Engineer: The target is a hemerythrin-like domain-containing protein from Rubricoccus marinus: MRGGMGEDMDTIHALLADHQAIERRVVDRSDGVETWTESDDPEVAARIREHVRQMDARLEDGRPIRRWDPLFAEIFEHADAITMEIEDTERGVRVVETSNDPYVVRLIQQHAHRAVSEFVDRGMDRAHEPTPLPEGY

The starting antibody Fv, numbered sequentially along each chain, is: VH: EVQLVESGGGLVQPGGSLRLSCAASGYADYEDETHWVRQAPGKGLEWVGMIDLVDGKTRFNPNFKDRFTISADTSKNTAYLQMNSLRAEDTAVYYCATDHDFIFTLIYWGQGTLVTVSS VL: DIQMTQSPSSLSASVGDRVTITCKSSQSLLNSKSKLNSLAWYQQKPGKAPKLLIYWASYLESGVPSRFSGSGSGTDFTLTISSLQPEDFATYYCQQTFDWPWTFGQGTKVEIK

Computed backbone of the complex, before any changes:
Amino acid sequence: MRGGMGEDMDTIHALLADHQAIERRVVDRSDGVETWTESDDPEVAARIREHVRQMDARLEDGRPIRRWDPLFAEIFEHADAITMEIEDTERGVRVVETSNDPYVVRLIQQHAHRAVSEFVDRGMDRAHEPTPLPEGY
Amino acid sequence: EVQLVESGGGLVQPGGSLRLSCAASGYADYEDETHWVRQAPGKGLEWVGMIDLVDGKTRFNPNFKDRFTISADTSKNTAYLQMNSLRAEDTAVYYCATDHDFIFTLIYWGQGTLVTVSS
Amino acid sequence: DIQMTQSPSSLSASVGDRVTITCKSSQSLLNSKSKLNSLAWYQQKPGKAPKLLIYWASYLESGVPSRFSGSGSGTDFTLTISSLQPEDFATYYCQQTFDWPWTFGQGTKVEIK
Repeated sequence: MRGGMGEDMDTIHALLADHQAIERRVVDRSDGVETWTESDDPEVAARIREHVRQMDARLEDGRPIRRWDPLFAEIFEHADAITMEIEDTERGVRVVETSNDPYVVRLIQQHAHRAVSEFVDRGMDRAHEPTPLPEGY
Repeated sequence: EVQLVESGGGLVQPGGSLRLSCAASGYADYEDETHWVRQAPGKGLEWVGMIDLVDGKTRFNPNFKDRFTISADTSKNTAYLQMNSLRAEDTAVYYCATDHDFIFTLIYWGQGTLVTVSS
Repeated sequence: DIQMTQSPSSLSASVGDRVTITCKSSQSLLNSKSKLNSLAWYQQKPGKAPKLLIYWASYLESGVPSRFSGSGSGTDFTLTISSLQPEDFATYYCQQTFDWPWTFGQGTKVEIK
């Protein structure tokens, strides 16, 4: 048994396998991002909610994922500067991620657009690819 | 580009010890786990063990009866395989390889280092 | 330990042939939560490290030619090369990552006929 890392990764793998059932909307803020990640499939919706809370816990505990990905490595280096607010919706989750550091805001927005939205659109084929840091970062 | 480079292999007498190193560069600096896999001449692959670079926990193939230990120095991006009480059957090419957290398979491999245990 | 058995141990084939290699595990590799099988396929050429081809039984690693495919679930898995190319003559290994210790099949050598 792979321990706690394995449980989080099982949830991630299930979502990547079912990526076509996921709907996502991203709205940029001056201080971060607001996202809705939802599904008409109740099991997928429940896994989305579980996943978001698993990731919030990892940021809080300093337990990175995707350390080989330049964007994820940089995000976890600045985890203390990120605030995440999570609300359940009927079909999934609404998340607001913010920071007082404008450089971290750019990491948050890059993550939402160039990582998570692309994972939802392309599934595992995208998840194998690294995510570049924001331009000019 | 991710690169892993093993070193420390060589000729050693039975009962001896060797420490192998696996130096990582590129994105491999951020991998979650480092694994050791060996291959005796003309034989198949055998998983030796791993270290989780996040929490330092290790797992081993029970065939090695605690003769081997795995450690890491994350400040140097290097993992180590300490082999003690070496036997002739430990003669093999030793590879390090990394598992990343999205697929849980060994994606990046070094080119291996040869350990020969012979009198 | 989960035992992995490959079949055949070796085969001879010509460029252009379709090649099929099987792998059986001593227990199911199906993860009940993710619904994915923890099974990988590797290619190894002499003097070189193994190269990942397939993960989760059927997902093609980036940069691997589409003539490679994987299938199967539970205990029975197959690697297929749809039209063998000169660079495909190698030894192929399956591996389970379902439970510790991780284990490999014994290998299948694909040789020029």

Analyst: All structures and outcomes here are model predictions rather than measurements.

Engineer: What happens with heavy-chain R59P and D101E plus light-chain Y59V?

Analyst: The prediction is essentially unchanged, so the starting design remains the current lead. Heavy-chain Asp101 hydrogen-bonds to the backbone of target Arg66, whereas the longer glutamate only grazes that area. Both residues at position 59 lose marginal contacts. New contacts elsewhere, including heavy-chain Lys57 against target Met1, may offset the losses.

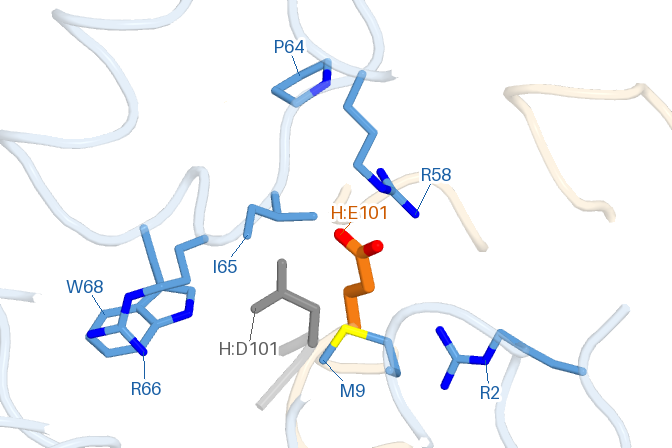
Heavy-chain D101E near target Met9, Ile65 and Arg66, with the old side chain gray, the new one orange and target residues blue. In every panel, a dashed line is a polar contact in that particular model; only those that persist from model to model count as bonds in the text.

Engineer: And heavy-chain E33W with light-chain W56Y?

Analyst: The variant comes out level, and neither replacement is kept. In CDR-L2, Trp56 lies against target His13 and Met124, while the smaller tyrosine reaches only Met124. The new heavy-chain tryptophan merely brushes target Arg2 and Gly3.

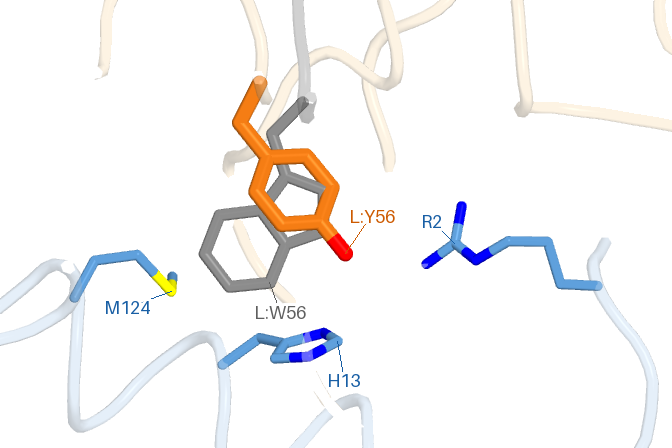
Light-chain W56Y with target Arg2, His13 and Met124.

Engineer: What about heavy-chain A28P and light-chain S38Y?

Analyst: The modelled interface improves, making this the current lead. Light-chain Ser38 in CDR-L1 has no stable contact, but tyrosine is long enough to rest against target His13 and hydrogen-bond to it. Heavy-chain Pro28 meets target Trp68 as neighbouring Tyr27 lets go of it. Either replacement could contribute, as could new bonds from the CDR-L3 backbone to target Arg2.

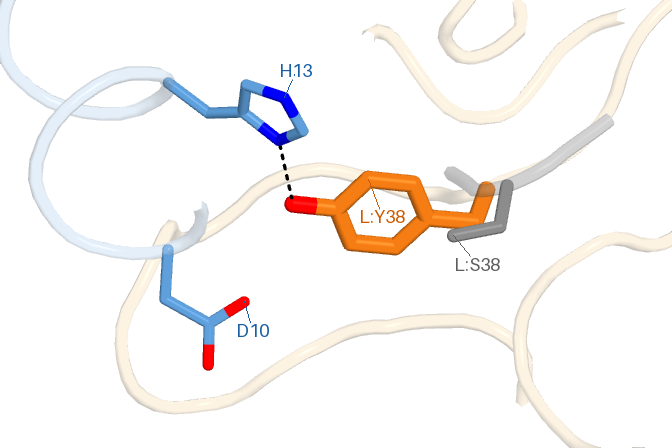
Light-chain S38Y with target Asp10 and His13.

Engineer: How do heavy-chain D32Y and H100Q fare?

Analyst: The calculation shows no real preference, so the current lead stands. In CDR-H3, glutamine sits against target Trp68 as histidine does, suggesting that another polar side chain of similar size can serve here. In CDR-H1, Asp32 only skims target Arg67 and Trp68, and tyrosine finds no lasting partner.

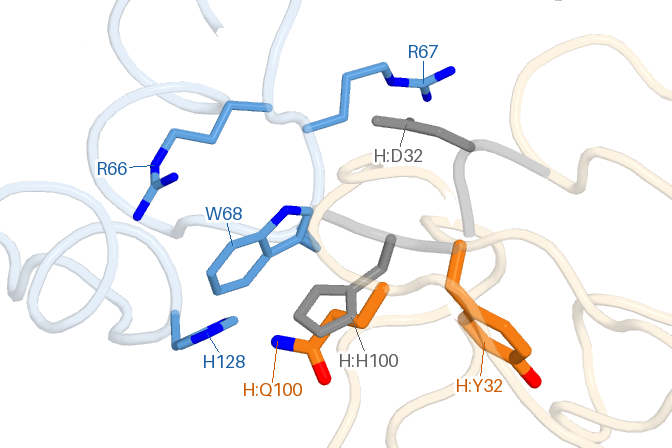
Heavy-chain H100Q and D32Y with target Arg66, Arg67, Trp68 and His128.

Engineer: What do heavy-chain E31K and F104N do?

Analyst: Their predicted effect is positive, and both carry forward. Asn104 in CDR-H3 keeps phenylalanine's contacts with target Arg2 and His13 and adds a hydrogen bond to Arg2, so an amide plausibly suits these polar neighbours. Heavy-chain Phe102 also regains contact with target Ile12 and Arg66. Position 31 loses its backbone hydrogen bond to target Arg67, and its share in the result is unclear.

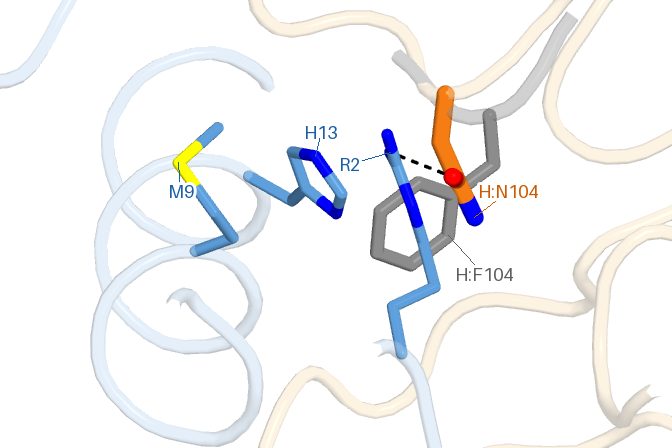
Heavy-chain F104N with target Arg2, Met9 and His13.

Engineer: Suppose we make heavy-chain D32E and E33D with light-chain N31S?

Analyst: That comes out ahead in the prediction and becomes the current lead. Heavy-chain Glu32 settles against target Trp68, which the shorter aspartate hardly reaches, while position 33 stays out of contact. Light-chain Ser31 preserves asparagine's hydrogen bond to target Asp10. Heavy-chain Asp101 also gains contact with target Met9 and a backbone hydrogen bond to His13, so some benefit may be indirect.

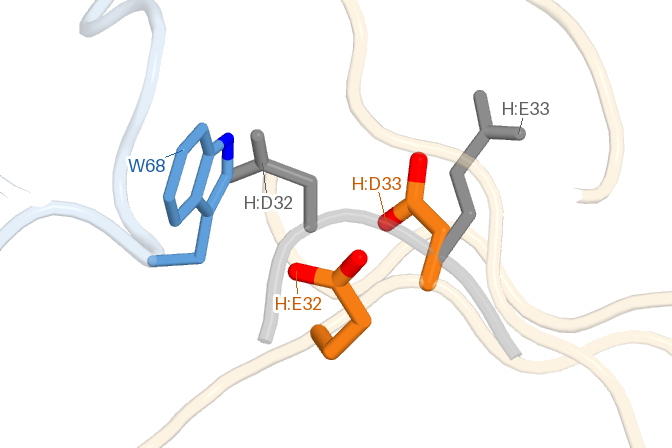
Heavy-chain D32E and E33D near target Trp68, with the old binder laid onto the new pose.

Engineer: What is the outcome of heavy-chain F102T with light-chain S34G and Y55W?

Analyst: The modelled interface deteriorates sharply, and the variant is dropped. Heavy-chain Phe102 nestles among target Met9, Ile12, Leu16, Ile65, Arg66, Phe119 and Ala127, a largely hydrophobic pocket. Threonine retains only Ala127, adding a backbone hydrogen bond to His13, and the pose shifts. The vacated pocket is the likeliest cause, though light-chain Gly34 also loses target Asp10. Light-chain Trp55 keeps target Met124 and adds His128.

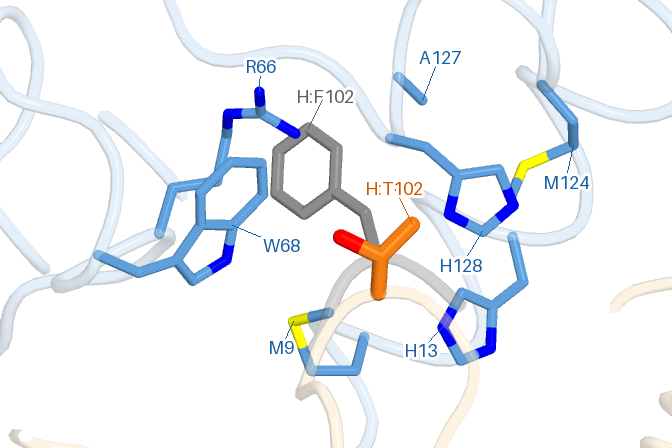
Heavy-chain F102T with target Met9, His13, Arg66 and Ala127.

Engineer: How about heavy-chain E32P and R59L with light-chain D99G?

Analyst: The calculation strongly favors them, giving a new current lead. Curiously, all three shed contacts. Light-chain Asp99 in CDR-L3 gives up hydrogen bonds to the backbone of target Met1 and Arg2, heavy-chain Pro32 only grazes target Trp68, and Leu59 has no steady partner. Elsewhere in the heavy chain, Asp55 gains a salt bridge with target Arg67, Asp101 hydrogen-bonds to Trp68, and Ile107 meets His128. Proline and glycine may let the loops settle differently, but that is an inference.

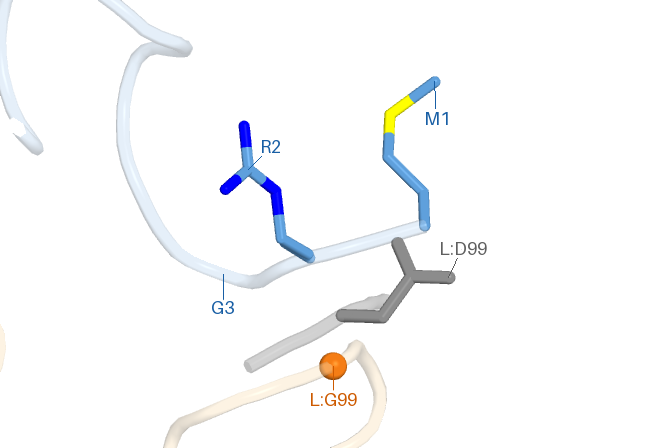
Light-chain D99G with target Met1, Arg2 and Gly3.

Engineer: What follows from heavy-chain H100L and N104Y?

Analyst: This variant falls far behind in the prediction and is set aside. In the current lead, His100 touches target Trp68, Ala127 and His128, hydrogen-bonding to the last. Leucine keeps only a nonpolar contact with His128. Tyr104 trades asparagine's hydrogen bond to the backbone of target Gly3 for contact with His13. Between them, heavy-chain Asp101 loses target Met9 and His13, suggesting a disturbed CDR-H3.

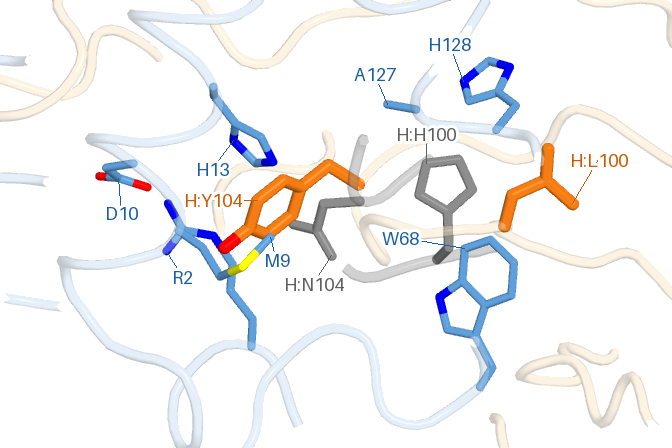
Heavy-chain N104Y and H100L with target His13, Trp68, Ala127 and His128.

Engineer: And heavy-chain Y27L with light-chain Y55N and Y59L?

Analyst: The predicted effect is strongly negative, so none is kept. Heavy-chain Tyr27 leans on target Pro130, and light-chain framework residue Tyr55 on Met124. Their smaller replacements hold neither, perhaps because broad rings cover these nonpolar side chains better. Light-chain position 59 switches from target Ala17 to Met124, and heavy-chain His100 loses target His128.

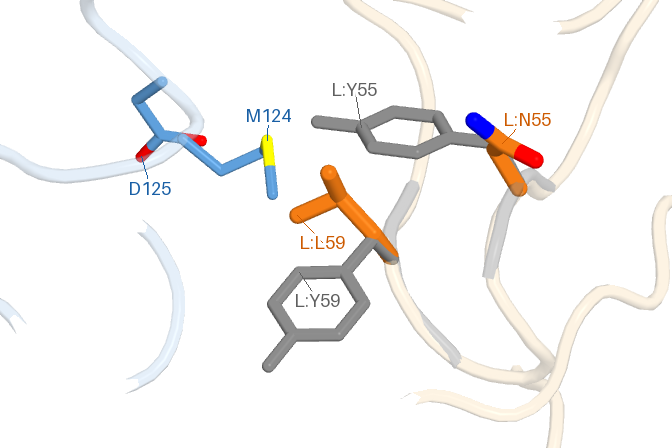
Light-chain Y59L and Y55N near target Met124 and Asp125, with the old binder laid onto the new pose.

Engineer: Where do heavy-chain Y27S and K31F with light-chain S62Y land?

Analyst: They are heavily disfavored by the calculation, and the current lead stays. Heavy-chain position 27 again loses target Pro130, and Phe31 lacks even lysine's slight contact with Trp68. Light-chain Tyr62 reaches target His128, where serine only skims Asp125. That gain apparently cannot offset the losses, which include the salt bridge from heavy-chain Asp55 to target Arg67.

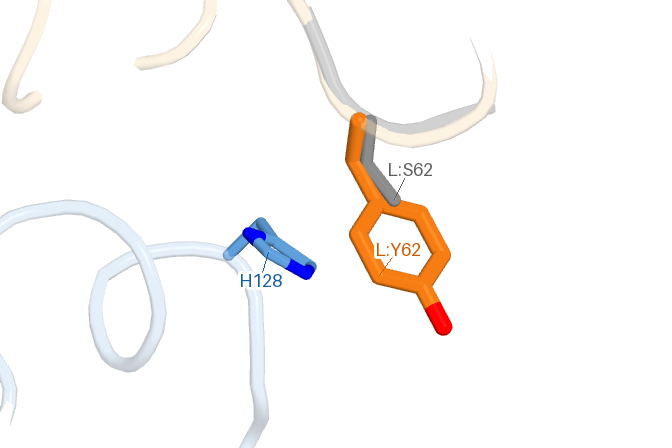
Light-chain S62Y near target His128, with the old binder laid onto the new pose.

Engineer: What about light-chain S34N, Y55M and F98L?

Analyst: The variant comes out behind in the prediction and is not adopted. Asn34 keeps serine's contact with target Asp10 and adds a hydrogen bond to its backbone, but light-chain Ser31 and Tyr38 lose their bonds to that residue. Met55 keeps target Met124 and adds His128, while Leu98 only brushes Met5. The disrupted network around Asp10 may outweigh the additions.

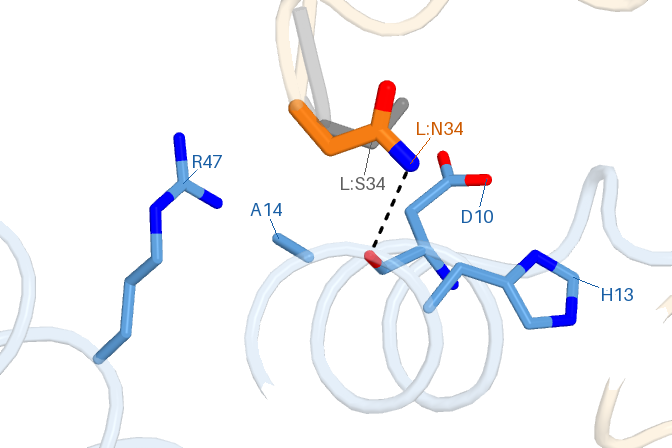
Light-chain S34N with target Asp10, His13, Ala14 and Arg47.

Engineer: How do heavy-chain P28A and K31E with light-chain Y59K do?

Analyst: The modelled interface deteriorates greatly, so they are discarded. Neither residue at heavy-chain position 28 holds the target here, Glu31 gains contact with target Trp68, and light-chain Lys59 leaves Ala17 to graze Asp125. These local changes hardly explain so large a drop. Indirect losses may matter more, since heavy-chain Asp55 loses target Arg67 and His100 loses His128.

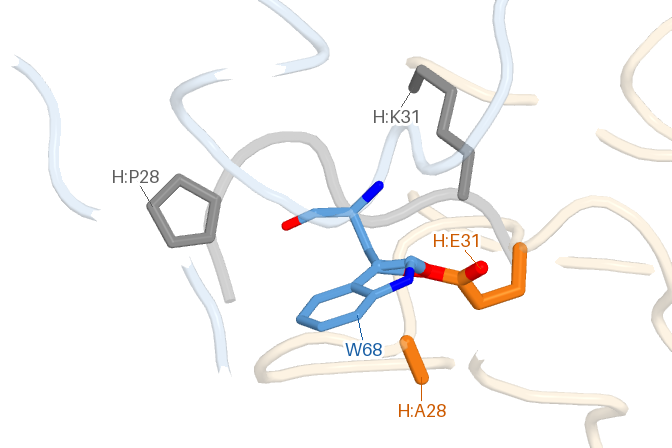
Heavy-chain K31E and P28A near target Trp68, with the old binder laid onto the new pose.

Engineer: And heavy-chain H100L with F102N?

Analyst: The predicted effect is strongly negative, leaving the current lead in place. Leu100 keeps target Trp68 but loses Ala127 and His128. Asn102 abandons the hydrophobic pocket for target Met5 and a backbone hydrogen bond to His13. As with threonine, a small polar side chain seems a poor substitute for the ring, though neither replacement appears alone.

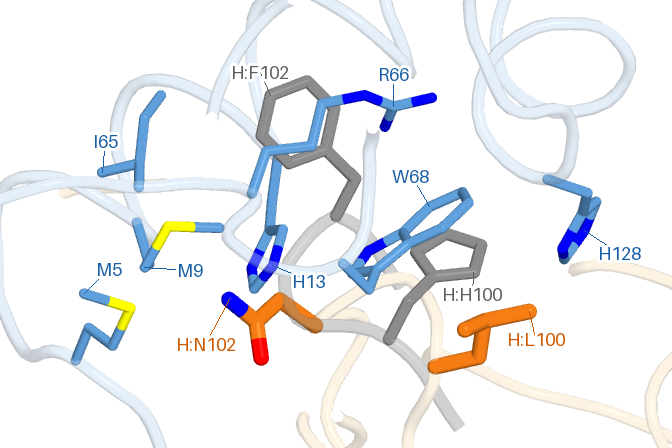
Heavy-chain F102N and H100L with target Met5, Met9, His13, Trp68 and His128.

Engineer: Which design is best overall?

Analyst: The one carrying heavy-chain A28P, E31K, D32P, E33D, R59L and F104N with light-chain N31S, S38Y and D99G. It comes out far ahead of the start, with a confidently predicted interface: VH: EVQLVESGGGLVQPGGSLRLSCAASGYPDYKPDTHWVRQAPGKGLEWVGMIDLVDGKTLFNPNFKDRFTISADTSKNTAYLQMNSLRAEDTAVYYCATDHDFINTLIYWGQGTLVTVSS VL: DIQMTQSPSSLSASVGDRVTITCKSSQSLLSSKSKLNYLAWYQQKPGKAPKLLIYWASYLESGVPSRFSGSGSGTDFTLTISSLQPEDFATYYCQQTFGWPWTFGQGTKVEIK

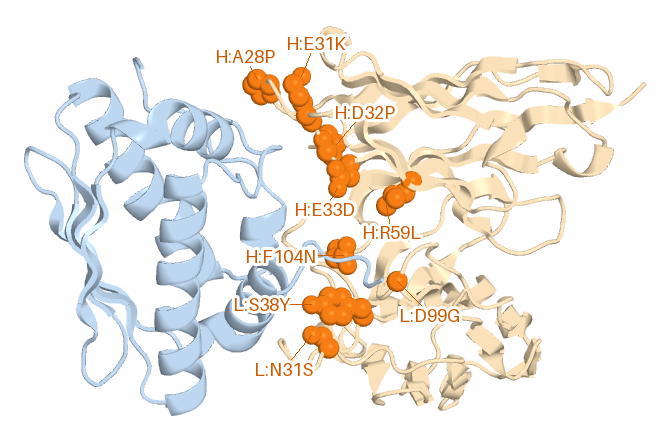
The whole final complex, target pale blue and binder pale orange, with side chains that differ from the start as orange spheres.

Engineer: What does this target want from a binder?

Analyst: The predictions favor a large hydrophobic ring, heavy-chain Phe102, in the pocket around target Met9, Ile12, Leu16 and Phe119. Around it they favor polar heavy-chain residues: His100 for target His128, Asp101 for Arg66 and Trp68, Asn104 near Gly3, and Asp55 opposite Arg67.

On the light chain, they favor hydrogen-bond donors, Ser31 and Tyr38, for target Asp10, with Tyr38 also engaging His13 and Lys33 pairing with Glu50. Aromatic residues cover the edges: light-chain Tyr55 and Trp56 at target Met124, light-chain Tyr59 at Ala17, and heavy-chain Tyr27 at Pro130.

Because replacements come in groups, individual blame is uncertain. Still, the predictions argue against small polar residues at heavy-chain 102, leucine at heavy-chain 100, removing the ring at heavy-chain 27, and gaining a peripheral contact at the expense of the bonds to target Asp10, Arg67 or His128.